# Nanobody mutations against Blastocatellia prephenate dehydratase

Target, prephenate dehydratase from Blastocatellia (possibly a single domain of it): MIPRVAIQGIKGSYSEEAAAGFFESEFSLVECSDFDSAFSAITSGDADRLVVPVRNQIVGEISIVTQLIRKFGLKKMSEIVLTIDHVLAAAVGMEFANVRYVSSHVEALRQCSDFFSQFPQIAQITGKDTASCMRAAVRSRRDGRAAIGSRRAAEIYGAEVLCENISNAKENHTTFHLLSSNTN

Starting binder, a 121-residue nanobody (VHH): QVQLVESGGGLVQAGGSLRLSCAASGFTVSSYMMWWYRQAPGKEREWVAAISSRTGRTWYADSVKGRFTISRDNAKNTVYLQMNSLKPEDTAVYYCNVFAFSSSGRGGPYWGQGTQVTVSA

This is the structural model for those sequences.
Amino acid sequence: MIPRVAIQGIKGSYSEEAAAGFFESEFSLVECSDFDSAFSAITSGDADRLVVPVRNQIVGEISIVTQLIRKFGLKKMSEIVLTIDHVLAAAVGMEFANVRYVSSHVEALRQCSDFFSQFPQIAQITGKDTASCMRAAVRSRRDGRAAIGSRRAAEIYGAEVLCENISNAKENHTTFHLLSSNTN
Amino acid sequence: QVQLVESGGGLVQAGGSLRLSCAASGFTVSSYMMWWYRQAPGKEREWVAAISSRTGRTWYADSVKGRFTISRDNAKNTVYLQMNSLKPEDTAVYYCNVFAFSSSGRGGPYWGQGTQVTVSA
């Protein structure tokens, strides 16, 4: 059967990318709005597996996640380390010269802050998450909008990459765990 | 050791042409987006031209579009700015710029020392 894999996030998020790295075969994504919901999905049986970030090289341990793993006694099946590599992308045909607004999750914007300090004319807009901001930038067409997110998100939503290698640090790794309940 | 060295500036009459060069070391110019900026006396530094790392696509500020051309020579690890139909308003120090990673892995802007372009009426 096709495994149902819970994540916090949506298609195009780094968590979805991690899930794709664990499963060579087809899987069904269970998109959850927060970690509490993602853990509820695995503990209730609405999902077969859970993929969550546990540690990031820049921010350290993601304590809410490690606390929930301990609380529910979830079993670690495997782990993967992803390099978090941000790109600036927009709808096909957008020129860098015309970019006026860049949206992303607040942490992604912070991680590119040194690059954008050289473009004070570009307004940085905090959005819900990197993947949804990427999707929105593509749908906005030509109103000067771009987004920060993964290269995978850009591919999924059909964005054109305008800039790459724009993070404050070259090395930004996040460790994800593949988890199961003790009954699976 | 990322370094950028500009050359080719000078004094030129209005309507004339100059070609600026930016010799890069410590990184490969085709791997990064590269910019030309300029700063006139008493003004803020402003972006002039850019060239994409992947496709070699080019972008220009409105004030120079049609007159300036950015290009690169990957074999020489050099970026150029061909400036035609120069105006007194183009008088500035011209800087080459890249945002690249140091050997320690920290991203940061690198600027050349600049080259003076003076356009006389």

Residues are numbered sequentially along each chain, without an antibody numbering scheme. All structures and changes in binding were computed, and none was measured in the lab.

## The site

The nanobody covered helical residues of the target (F96, A97, D114, F115, Q118), strand residues (E160, L162, C163) and loop residues (E95, F119 and the stretch from E164 to K170).

In the starting model, binder M33, W35 and F99 lay against a hydrophobic patch formed by target F96, F115, F119, C163 and I166. CDR2 met the acidic target residues E95, E160 and E164, while CDR3 followed the target loop from N165 to K170. Each mutant was made from the running best, initially the starting binder, and compared with it.

## S31→D

The CDR1 mutation S31→D was predicted to boost binding greatly. Serine and aspartate both hydrogen-bonded to target N165 through the backbone, so the new side chain added no direct contact. Elsewhere, binder R106 gained a salt bridge with target D114. The added negative charge may have helped indirectly, but the local contacts did not explain the gain. This mutant became the running best.

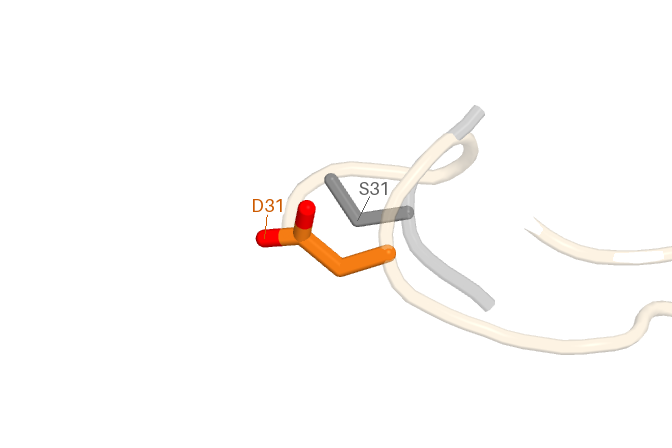
S31→D, with no target residue near enough to draw; in the close-ups, old side chains are gray, new ones orange and target residues blue. Here and below, any dashes link polar atoms that lie close in one sampled model; some don't hold up in repeat predictions, and the text doesn't count them.

## F101→H and R106→K

With F101→H and R106→K in CDR3, the mutant scored above the running best. Histidine kept phenylalanine's contacts with target N165 and K170, gave up A169 and added a hydrogen bond to the backbone of S167. A ring with polar nitrogens plausibly suited this polar loop.

K106 only grazed target N168, whereas arginine had paired with D114, and binder K65 lost a salt bridge with target E95. This mutant alone could not apportion the credit, and both mutations were carried forward.

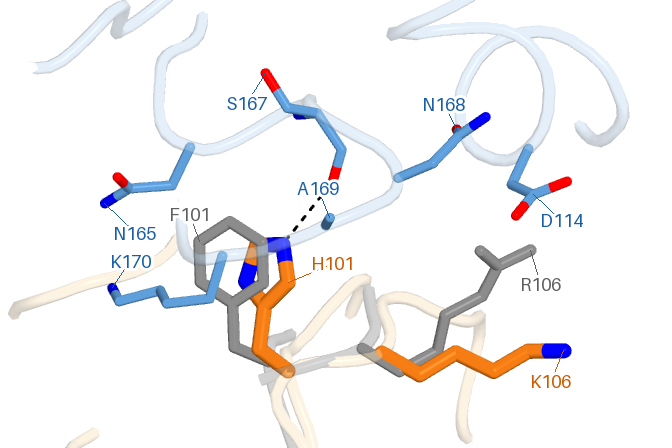
F101→H and R106→K with target D114, N165 and S167 to K170.

## S53→N and R54→Y

Combining S53→N and R54→Y in CDR2 made the modelled interaction much weaker. N53 still touched target E164 but lacked serine's hydrogen bond to it. Tyrosine removed the like-charge pairing of binder R54 with target R151, hydrogen-bonded to R151 instead, and rested against V161 and E164. The lost serine bond or the added bulk may have outweighed these new contacts. Neither mutation was kept.

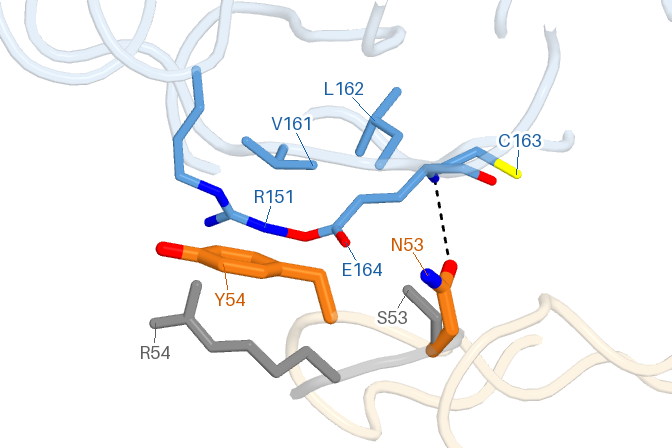
S53→N and R54→Y near target R151, V161 and E164, with the old binder overlaid on the new pose.

## R54→G and W59→Q

The CDR2 pair R54→G and W59→Q ranked higher than the running best. Glycine removed the positive charge near target R151 and made only marginal contact with E164. Glutamine lay against target E95, as tryptophan had, and its flexible, polar side chain allowed hydrogen bonds to the backbone of F96 and A97. Relief of repulsion, the new bonds or both could account for the gain. This mutant became the running best.

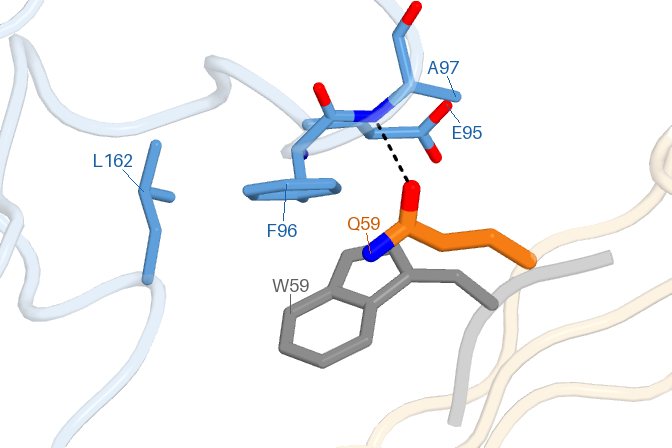
W59→Q with target E95, F96, A97 and L162.

## W35→Y

W35→Y in CDR1 was expected to give a far weaker binder. Tryptophan had spanned target F96, F115 and F119, and the tyrosine mutant could not be placed on the target reliably. Its smaller ring and polar hydroxyl probably fitted the phenylalanine cluster poorly. W35 stayed.

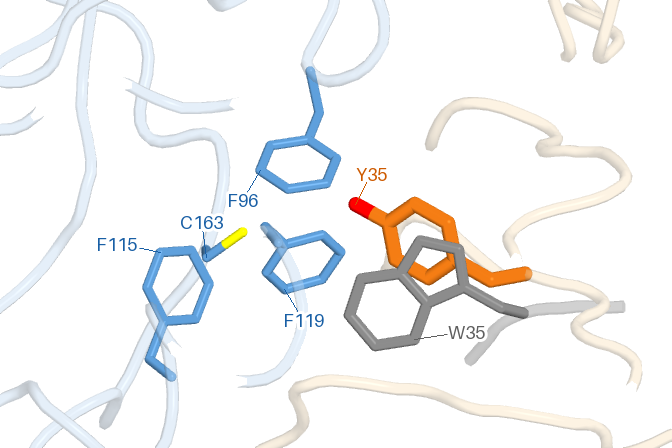
W35→Y with target F96, F115, F119 and C163.

## P109→N

The CDR3 mutation P109→N left predicted binding essentially unchanged. Both residues sat against target Q118, and asparagine also hydrogen-bonded to it. The new bond may simply have replaced one to water, or been offset by the loss of proline's rigidity. The running best kept P109.

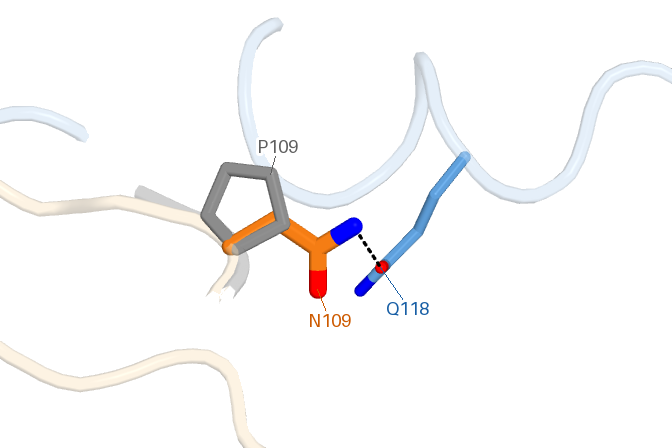
P109→N beside target Q118.

## Y32→N and Q59→W

A mutant carrying Y32→N in CDR1 and Q59→W in CDR2 scored far below the running best. The tyrosine ring had rested on target N165, which the shorter asparagine hardly reached. Tryptophan contacted target E95 and F96 but lost the backbone hydrogen bonds to F96 and A97. A new hydrogen bond from binder N97 to target Q118 evidently did not compensate. Either mutation could have caused the drop, and both were discarded.

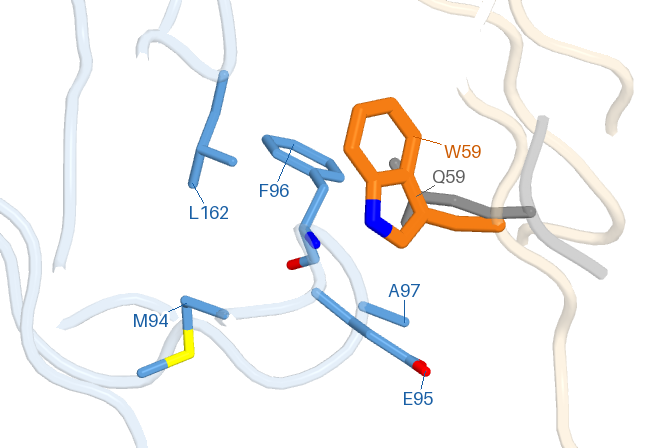
Q59→W with target M94 to A97 and L162.

## R57→V and H101→L

Together, R57→V in CDR2 and H101→L in CDR3 were predicted to diminish binding sharply. R57 had formed a salt bridge with target E160, and H101 had touched N165 and K170 while hydrogen-bonding to S167. Neither aliphatic replacement could supply those polar interactions, although the model was too uncertain to show what they did instead. The running best stood.

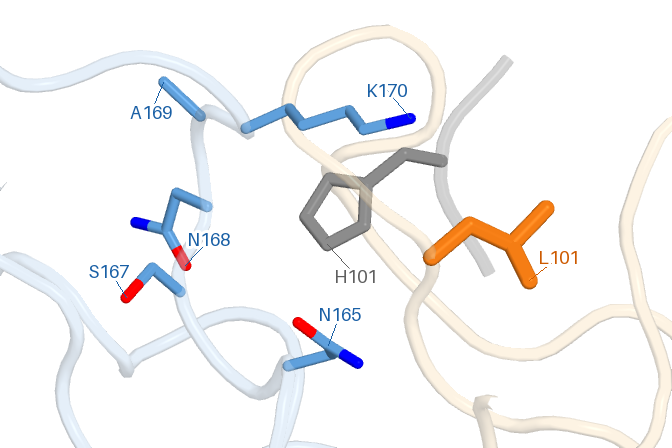
H101→L near target N165 and S167 to K170, with the mutant overlaid on the earlier design's pose.

## D31→K and Q59→W

The modelled interaction became much weaker with D31→K and Q59→W. K31 reversed the charge but kept the backbone hydrogen bond to target N165. W59 again traded glutamine's hydrogen bonds for contact with target E95 and F96, while binder R57 gained contact with target E160 and a hydrogen bond to the M94 backbone. Two large drops involving Q59→W suggested that glutamine mattered, though it was never changed alone. Neither mutation was retained.

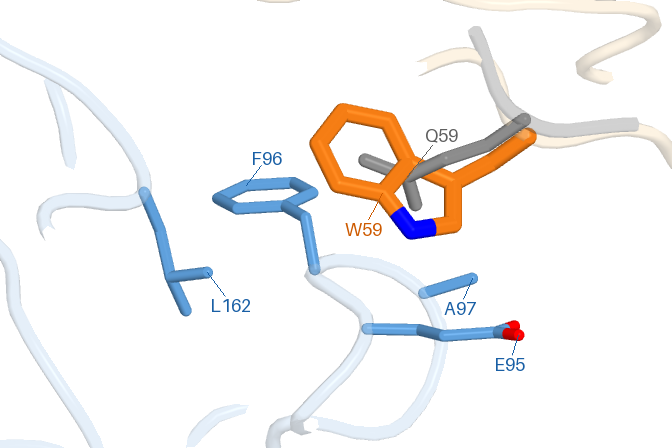
Q59→W against target E95, F96, A97 and L162.

## D31→R and W35→M

The CDR1 double mutant D31→R and W35→M ranked lower than the running best. R31 preserved the backbone bond to target N165. Methionine reached target F96 and F119 but not F115, which binder M33 now touched. A flexible hydrophobic chain may have filled the cluster only partly, but the charge reversal at binder position 31 could also have contributed. The mutant was set aside.

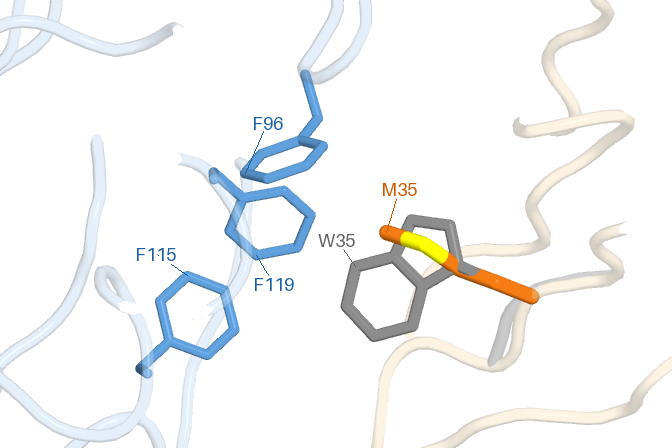
W35→M among target F96, F115 and F119.

## S53→P

S53→P in CDR2 was predicted to diminish binding. Proline remained against target E164 but had no hydroxyl to hydrogen-bond with it.

Other contacts shifted too. Binder D31 lost its bond to target N165, and binder M33 and Q59 lost contact with target F96 and E95, respectively. Binder W35, W47 and R57 gained contacts with target C163, F96 and E160, in that order. The serine may therefore have helped to position the surrounding interface, and it was kept.

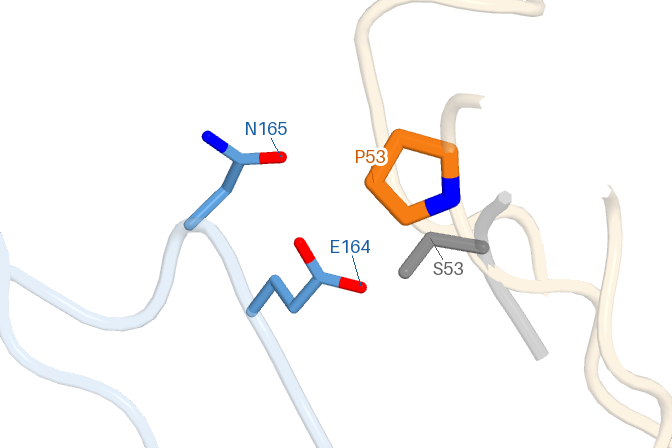
S53→P beside target E164 and N165.

## G54→K and K106→H

With G54→K in CDR2 and K106→H in CDR3, the nanobody was expected to be a much weaker binder. K54, like glycine, only brushed target E164, and it restored a positive charge where arginine had been near target R151. In the model of the current running best, K106 formed a salt bridge with target D114. The shorter, mostly neutral histidine lost this and just grazed N168.

Binder W35 also lost contact with target F115, and binder Q59 lost its bond to target A97. The two mutations could not be separated, and neither was carried forward.

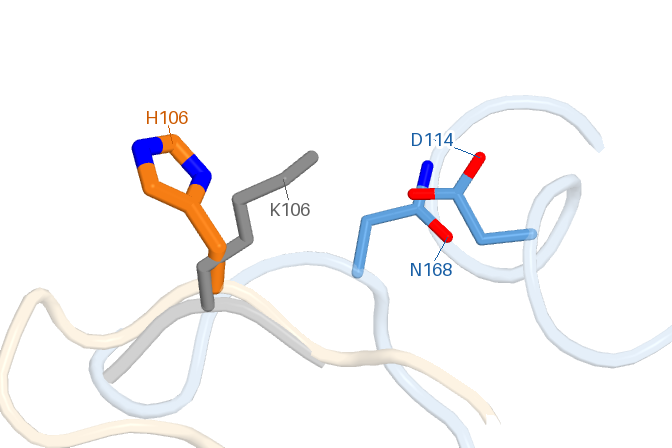
K106→H with target D114 and N168.

## H101→Y and K106→R

The CDR3 mutant with H101→Y and K106→R scored below the running best. Tyrosine kept the contacts with target N165 and K170 and the hydrogen bond to S167, and also reached A169. Arginine lost the salt bridge with target D114 and scarcely touched N168. That loss or the larger ring could have been responsible, although R106 had reached D114 in an earlier design. H101 and K106 stayed.

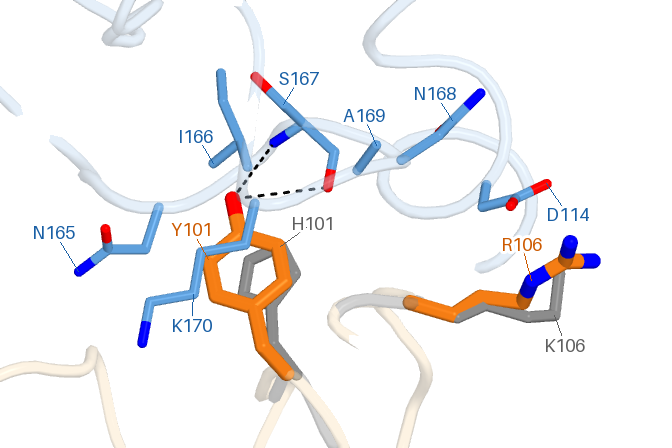
H101→Y and K106→R with target D114 and N165 to K170.

## H101→F

On its own, the reversion H101→F ranked lower. Phenylalanine touched target N165, A169 and K170 but lost the hydrogen bond to the S167 backbone, while binder R57 gained one to the backbone of target M94. This mutant isolated position 101 and suggested that histidine's compact, polar ring had contributed to the earlier gain from F101→H and R106→K. Histidine was retained.

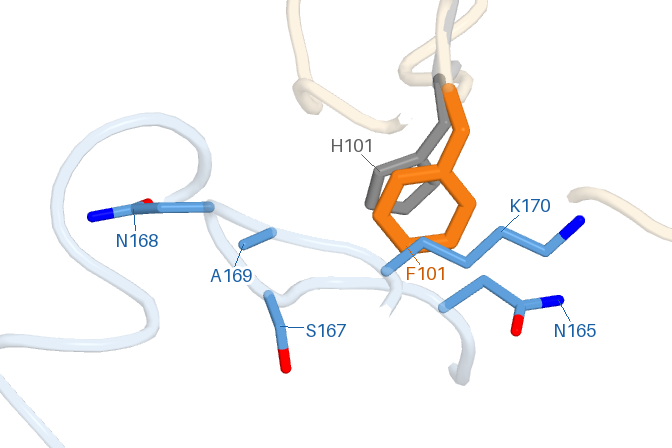
H101→F with target N165 and S167 to K170.

## S53→K

The CDR2 mutation S53→K made the modelled interaction far weaker. Lysine touched target E164, but its hydrogen bond there involved the backbone, and its positive charge came close to target R151. Repulsion and the loss of serine's hydroxyl probably both played a part.

Binder M33 and H101 lost contact with target F96 and N165, respectively, and binder Q59 lost its bond to target A97. Binder Y37 and W47 newly touched target F119 and F96, and binder K65 paired with target E95. S53 stayed.

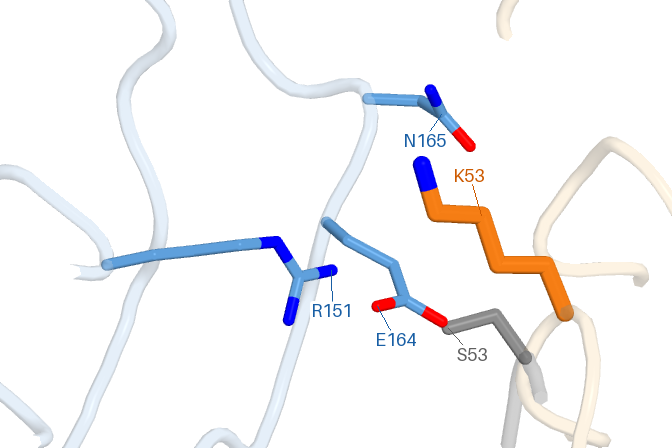
S53→K near target R151, E164 and N165.

## D31→I and G105→D

Pairing D31→I in CDR1 with G105→D in CDR3 was predicted to diminish binding greatly. I31 kept the backbone bond to target N165. D105 kept the main-chain hydrogen bond with target K170 and added contact with that residue, so the contacts did not explain the drop. Losing the charge at binder position 31 or glycine's conformational freedom at 105 may have mattered. Both mutations were dropped.

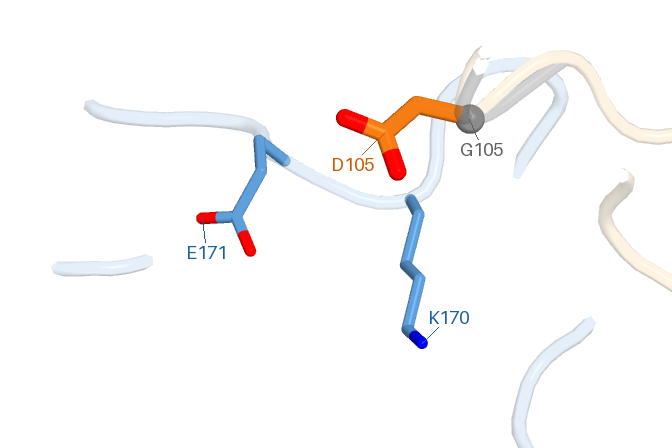
G105→D beside target K170 and E171.

## The overall best

The best design carried S31→D, R54→G, W59→Q, F101→H and R106→K. It ranked far higher than the starting binder, and its interface was predicted with confidence.

Final sequence: QVQLVESGGGLVQAGGSLRLSCAASGFTVSDYMMWWYRQAPGKEREWVAAISSGTGRTQYADSVKGRFTISRDNAKNTVYLQMNSLKPEDTAVYYCNVFAHSSSGKGGPYWGQGTQVTVSA

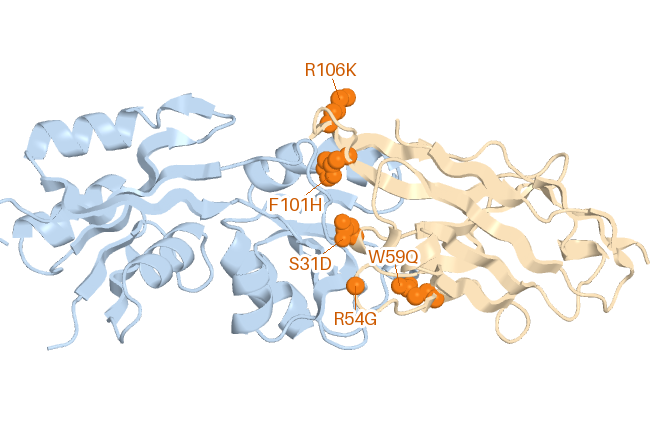
The final complex, with the target pale blue, the binder pale orange and the side chains that differ from the start as orange spheres.

## What this target wants

The predictions favored a large hydrophobic side chain on target F96, F115 and F119. Binder W35 filled that role, flanked by M33 and F99, and even tyrosine was a poor substitute.

Around this core, they favored well-fitted polar groups: binder S53 for target E164, and H101 for the S167 backbone. Less certainly, since they were changed only in pairs, they favored binder Q59 for the backbone of target F96 and A97, R57 for E160, K106 for D114, and Y32 against N165. Aspartate was preferred at binder position 31 despite making no side-chain contact. Glycine served at 54 and 105, and position 109 accepted proline or asparagine.

The predictions argued against positive charge near target R151, replacing binder S53 or W35, and exchanging the polar residues at 59 and 101 for hydrophobic ones. Extra contacts alone did not reliably improve predicted binding.